The target was the acetolactate synthase small subunit from Kytococcus.

Target sequence: MKRHALSVTAENHPGVLTKVCGLFATRDANIQYLAAAPTLQKGVSHMTIVVRANDQFDVEDLITHVEQVPHVVAVEAIDDVDAVATELQTTADRAPRTVGSLTQRAF

Starting nanobody, numbered sequentially along its chain: QVQLQESGGGLVQAGGSLRLSCAVSGITPSSYVMYWYRQAPGKQRELVAIILRKGRTYYADSAKGRFTISRDNTKNTVYLQMDNLKPEDTAVYYCNAWYVIRGYWGQGTQVTVSS

Folding the sequences together gives this model.
Amino acid sequence: MKRHALSVTAENHPGVLTKVCGLFATRDANIQYLAAAPTLQKGVSHMTIVVRANDQFDVEDLITHVEQVPHVVAVEAIDDVDAVATELQTTADRAPRTVGSLTQRAF
Amino acid sequence: QVQLQESGGGLVQAGGSLRLSCAVSGITPSSYVMYWYRQAPGKQRELVAIILRKGRTYYADSAKGRFTISRDNTKNTVYLQMDNLKPEDTAVYYCNAWYVIRGYWGQGTQVTVSS
């Protein structure tokens, strides 16, 4: 089992997140973290997704298909998956110390 | 601590050029997506350009063919080259870096294009 991280920029539109998530499910990739937030002032959102998948998972093929989803502006694999996952886990935990001003939840 | 500092704004005649810089500290080079936004007086802030971690770029229709976004990871700096400037490009320009789940903003730099 290996982890992969994606960064997705998309226009705010119903069904975009559903379509993107469906592409992971059809490839047996389990979403470990999902964070989505609007980029301030415009109808554009940013999503960060961490998945676990087996050795047959092809992240470049996934990216190609995510790029074809209507309203997706940009898709990119993030190389430092462990740093991304640590940041998302730290934000999700309710640790005794305050670590930031915003909290996002994943699945 | 993450800090973004814009520079390179100023007054320029229509048809002229400017290069804006966004110097970034506190985030590893190539680990963030950079956006350029602009806000004209009395208008909402609007997206101008995007550069991804690995260098792929996207532009708003108003910027295509005139503006070029680029990054220099050795200086941890993102640039916006603006050519053939028009009075309609007059605005405060902001850089915005997105790292994982947080967006960070610079203070803005004024661009004024006189006719």

All structures and binding changes were computed predictions, not laboratory measurements.

The first nanobody mutant, valine 33 to isoleucine with lysine 54 to phenylalanine, was predicted to be a far worse binder than the starting reference. Val33 in CDR1 had only grazed the target, whereas Lys54 in CDR2 had made a backbone hydrogen bond to target Glu76 and a salt bridge to Asp79. Phenylalanine cannot form that bridge, but the mutant could not be placed reliably, and neither mutation could be singled out.

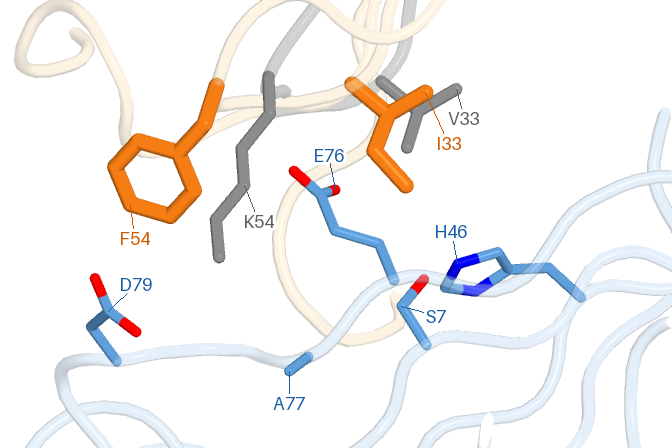
Valine 33 to isoleucine and lysine 54 to phenylalanine (old side chains gray, new orange), with target Ser7, Glu76 and Asp79 in blue. In every panel, a dashed line is a polar contact in that particular model; the text counts only contacts that most of the models share.

With leucine 52 to aspartate, modelled engagement of the target waned sharply. This CDR2 leucine had rested against target Ala74 and Glu76, and the mutant gave no dependable complex. A carboxylate here probably sacrificed nonpolar contact and repelled Glu76.

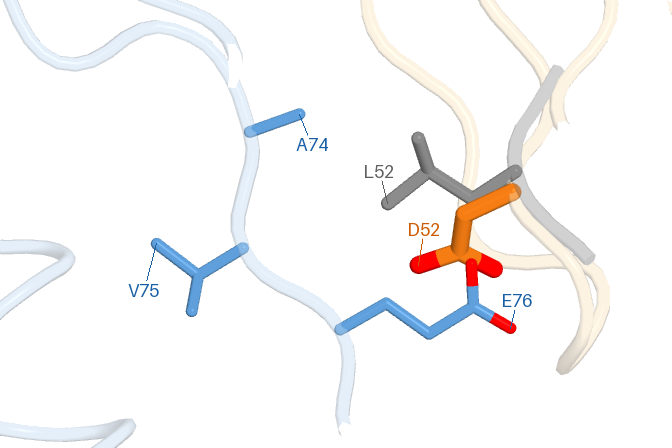
Leucine 52 to aspartate, with target Ala74, Val75 and Glu76.

Predicted affinity after arginine 53 to methionine was about unchanged, and the reference was kept. This CDR2 position lost its hydrogen bond to target Ser7 and salt bridge to Glu76, but retained the backbone hydrogen bond to Glu76 and packing against Glu76 and Ile78. New packing by binder Val33 and Lys54 may have compensated. The charge appeared dispensable.

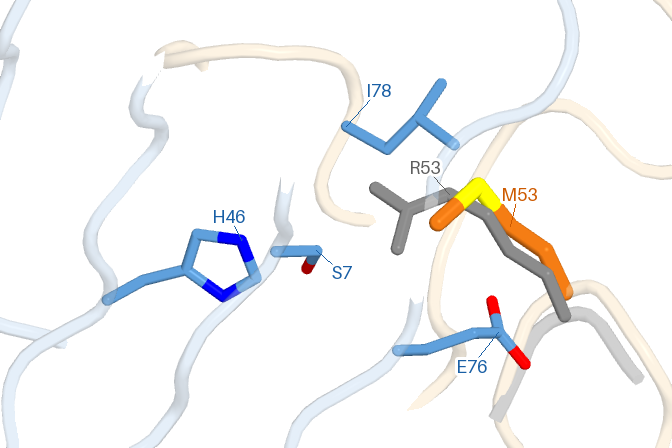
Arginine 53 to methionine, with target Ser7, Glu76 and Ile78.

Lysine 54 to arginine with arginine 102 to tryptophan gave a worse predicted binder than the reference. Binder Lys54 had paired with target Asp79, while Arg102 in CDR3 had no consistent partner. Position 54 stayed positive, but with no trustworthy binding orientation for the mutant, the cause remained unclear.

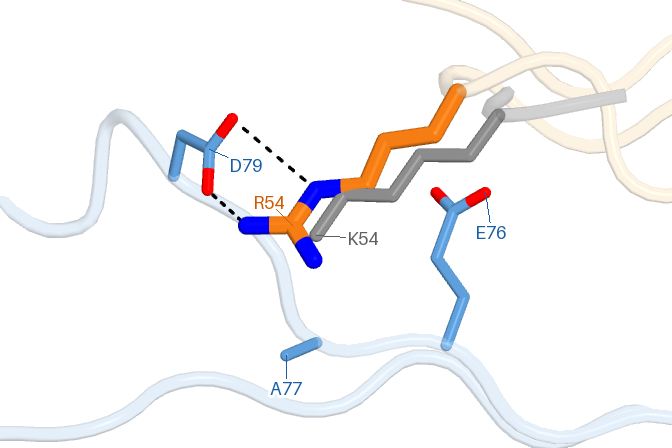
Lysine 54 to arginine, with target Glu76 and Asp79.

Computed engagement persisted about unchanged with valine 100 to threonine, which was not adopted. This CDR3 position kept its backbone hydrogen bond to target Thr48 and contact with Glu87, but the more polar threonine no longer packed against Val84 or Leu88. Binder Ile101 gained contact with target Thr48, and binder Trp98 lost its hydrogen bond to target His46. Either small, branched side chain seemed acceptable.

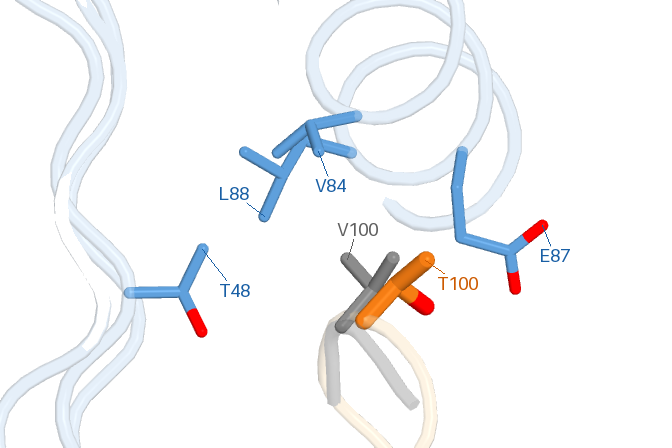
Valine 100 to threonine, with target Thr48, Val84, Glu87 and Leu88.

After proline 29 to phenylalanine and isoleucine 50 to leucine, predicted affinity improved, and this mutant became the reference. Position 29 in CDR1 had no lasting target contact in either form. In CDR2, Ile50 had only brushed target Thr9 and Val73, whereas Leu50 settled against Thr9 and Ala74. Binder Tyr35 and Val100 gained packing, while Trp98 lost some contacts. Leucine's branching may have fitted better, though it was not tested alone.

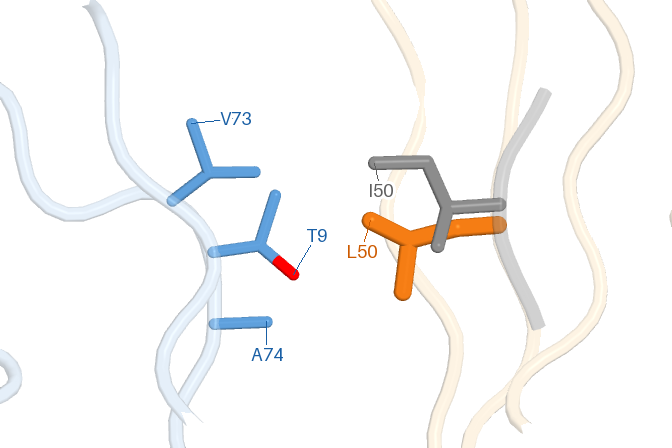
Isoleucine 50 to leucine, with target Thr9, Val73 and Ala74.

The arginine 53 to histidine mutant was modelled as a worse binder than the reference. Histidine still touched and hydrogen-bonded to target Glu76, but the backbone hydrogen bond and salt bridge were gone. Since methionine had managed without the bridge, the backbone bond seemed the more important loss.

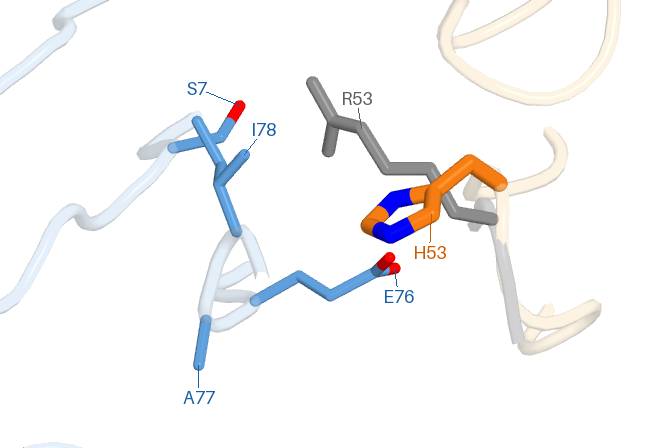
Arginine 53 to histidine, with target Glu76 and Ile78.

Predicted engagement waned with asparagine 96 to serine. Asn96 in CDR3 had lightly touched target His46, and the shorter serine made no steady contact. So small a change offered little explanation, although the asparagine may have helped shape the loop.

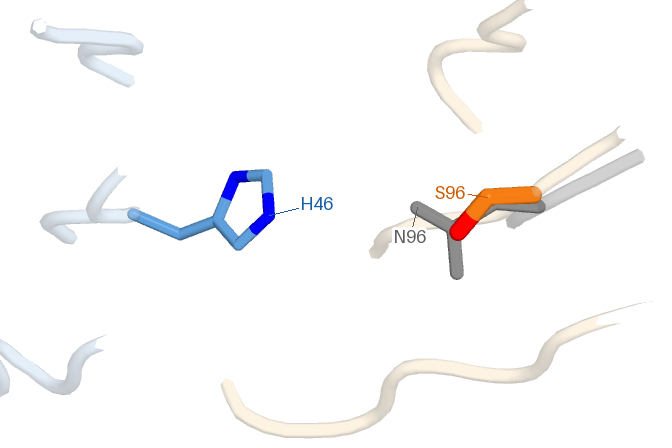
Asparagine 96 to serine, with target His46.

Following leucine 52 to tyrosine and arginine 53 to serine, computed affinity was greatly reduced. The original pair had covered target Ala74 and Glu76, with Arg53 also bonding to Glu76, and the mutant found no convincing position on the target. Crowding by tyrosine, the short reach of serine, or both could have been responsible.

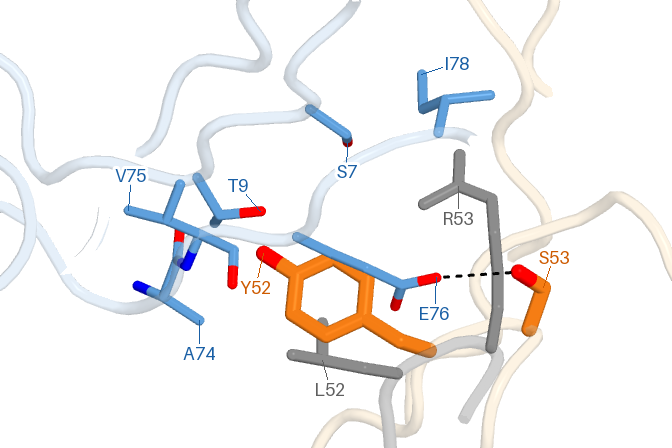
Leucine 52 to tyrosine and arginine 53 to serine, with target Ala74 and Glu76.

Tyrosine 58 to tryptophan with arginine 102 to histidine gave a better predicted binder, which became the reference. In CDR2, Trp58 lay against target Val73 as tyrosine had. Binder Arg102 had by now formed a salt bridge to target Glu87, which histidine replaced with a hydrogen bond and packing. Either the larger ring at 58 or the new fit at 102 could have helped.

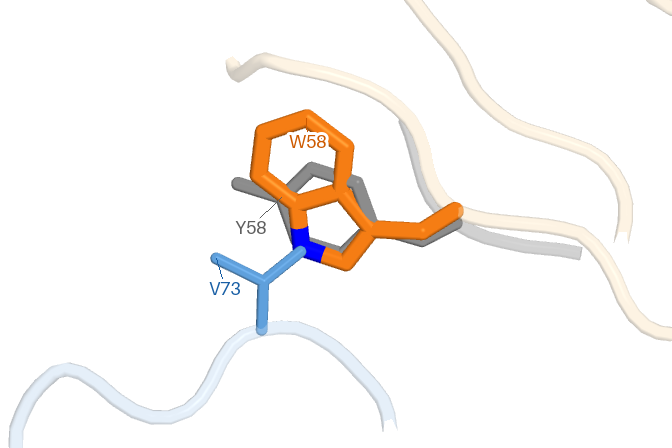
Tyrosine 58 to tryptophan, with target Val73.

With tyrosine 35 to serine and tryptophan 98 to tyrosine, modelled engagement waned. In CDR1, serine lost the tyrosine's hydrogen bond and packing with target Thr9. In CDR3, Tyr98 kept contact with target His46 but not Ala37, and binder Leu50 also lost its packing against target Ala74. Both side chains had shrunk, probably leaving this surface less well covered, but their effects were not separated.

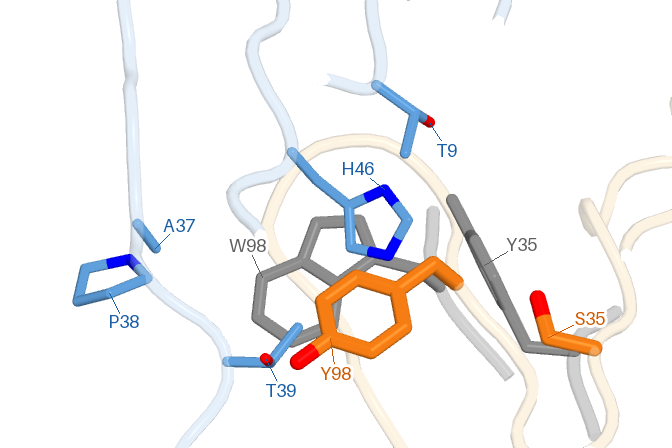
Tyrosine 35 to serine and tryptophan 98 to tyrosine, with target Thr9, Ala37 and His46.

Predicted affinity after arginine 53 to lysine was greatly reduced. Lysine still leaned on target Glu76 but lost the salt bridge, the backbone hydrogen bond and the contact with Ile78. Positive charge alone was evidently insufficient. Together with methionine and histidine, tried on earlier references, this suggested that the position needed a side chain that preserved the backbone bond.

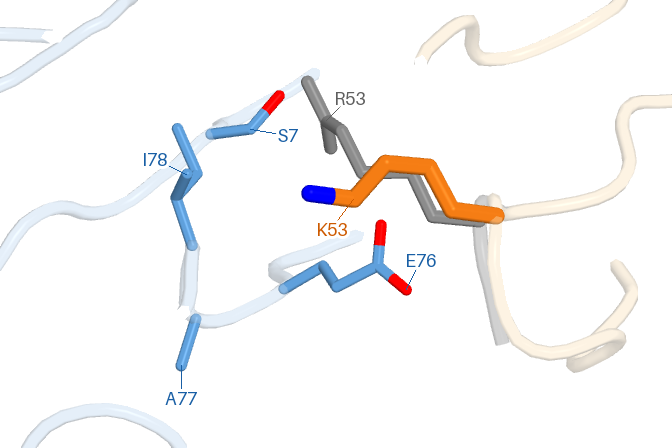
Arginine 53 to lysine, with target Glu76 and Ile78.

The glycine 103 to asparagine mutant was computed to be a better binder and became the reference. Glycine at this CDR3 position had no regular contact, and asparagine only skimmed target His46. However, binder Arg53 gained a hydrogen bond to target Ser7, and binder Trp98 gained packing against target Ser7 and Val8. Binder Val100 and His102 lost packing against target Glu87. The benefit may have come indirectly, through a shift in the loop.

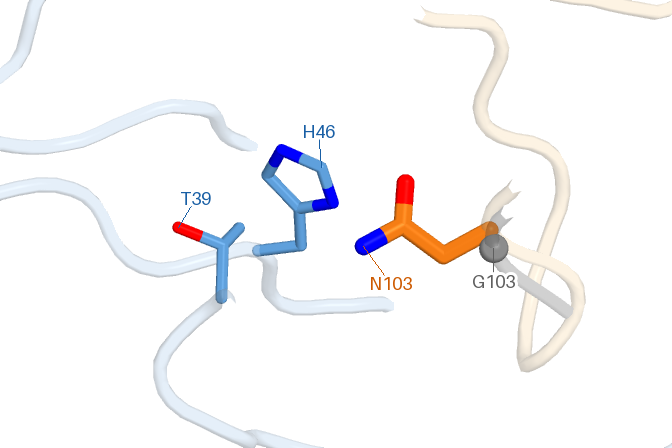
Glycine 103 to asparagine, with target Thr39 and His46.

Predicted engagement intensified with tyrosine 99 to histidine, which was carried forward. This CDR3 residue stayed peripheral, exchanging faint contact with target Ala83 and Val84 for faint contact with Ile78. Its binder neighbours Val100, Ile101 and His102 all gained packing against target Glu87, so the smaller ring perhaps let the loop settle onto that helix.

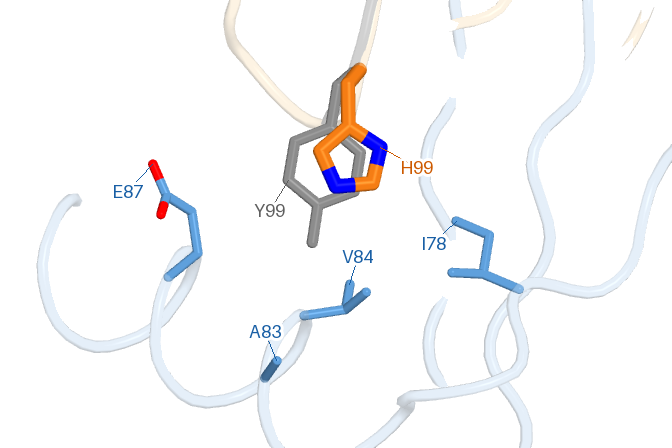
Tyrosine 99 to histidine, with target Ile78, Val84 and Glu87.

Modelled affinity after leucine 50 to glutamine fell steeply. Binder Leu50 had packed against target Thr9 and Ala74, whereas glutamine made only glancing contact with them and Val73. A polar amide seemed poorly suited to this largely nonpolar patch on the target's strands.

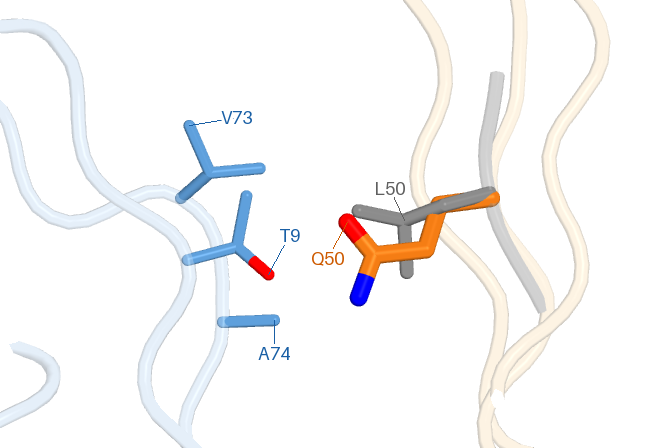
Leucine 50 to glutamine, with target Thr9, Val73 and Ala74.

Asparagine 96 to lysine with asparagine 103 to glutamine gave a worse predicted binder than the reference. Binder Lys96 turned a light touch on target His46 into packing and a hydrogen bond, while position 103 remained marginal. Binder His102 lost packing against target Glu87, hinting at a displaced loop, but the contacts did not clearly explain the decline.

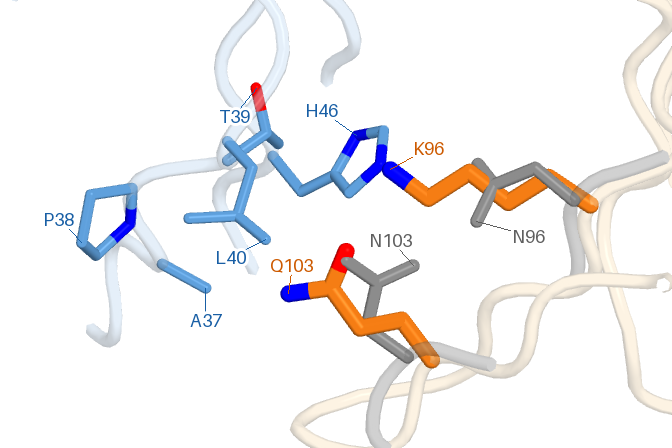
Asparagine 96 to lysine and asparagine 103 to glutamine, with target Thr39 and His46.

With tyrosine 35 to histidine and leucine 50 to proline, computed engagement waned sharply. Binder His35 kept contact with target His46 but lost the hydrogen bond and packing with Thr9, and binder Pro50 lost hold of target Thr9 and Ala74. Farther away, binder Val100 lost its backbone bond to target Thr48, and both it and binder His102 lost packing against target Glu87. Proline may have distorted its strand, though neither mutation was isolated.

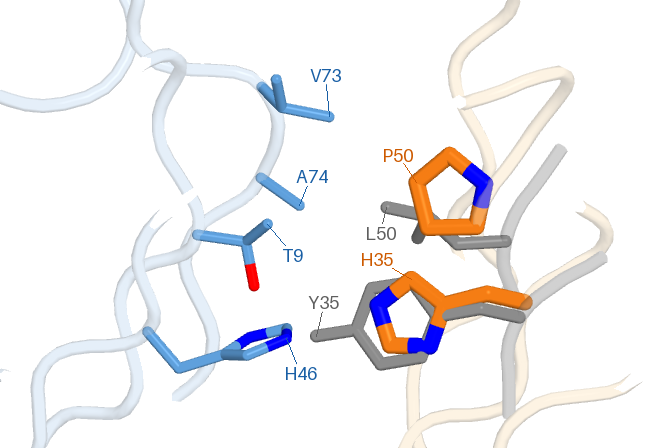
Tyrosine 35 to histidine and leucine 50 to proline, with target Thr9, His46 and Ala74.

The best design carried proline 29 to phenylalanine, isoleucine 50 to leucine, tyrosine 58 to tryptophan, tyrosine 99 to histidine, arginine 102 to histidine and glycine 103 to asparagine. It was predicted to bind far better than the starting nanobody, with a confidently modelled interface.

Final sequence: QVQLQESGGGLVQAGGSLRLSCAVSGITFSSYVMYWYRQAPGKQRELVALILRKGRTWYADSAKGRFTISRDNTKNTVYLQMDNLKPEDTAVYYCNAWHVIHNYWGQGTQVTVSS

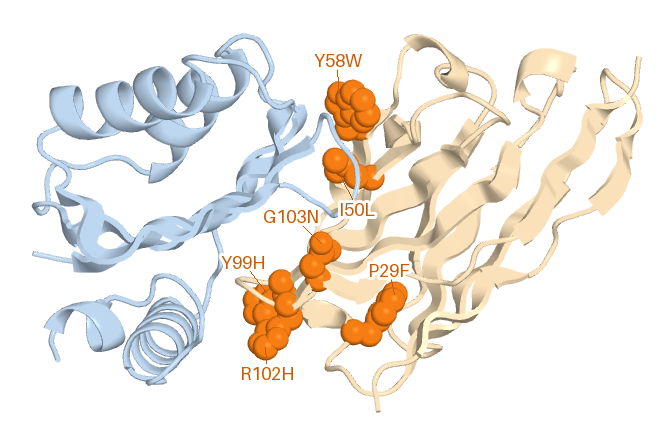
The final complex, with the target pale blue, the binder pale orange and side chains differing from the start as orange spheres.

The predictions favored close coverage of the target's strands by nonpolar and aromatic side chains: binder Leu50 on target Thr9 and Ala74, Leu52 on target Ala74 and Glu76, Trp58 on target Val73, and Trp98 on target Ser7, Val8, His46 and Met47. Binder Tyr35 added a hydrogen bond to target Thr9. Position 53 suited arginine or methionine, which both kept the backbone bond to target Glu76, while binder Lys54 and the untested Arg56 supplied positive partners for target Asp79 and Glu67.

In CDR3, the predictions favored a small, branched residue at 100, backbone-bonded to target Thr48, with binder Ile101 and His102 against the target helix at Glu87. Binder His99 and Asn103 helped despite little direct contact. They disfavored aspartate at 52, glutamine at 50, lysine or histidine at 53, serine at 96, and the paired mutations that replaced binder Tyr35 or Lys54.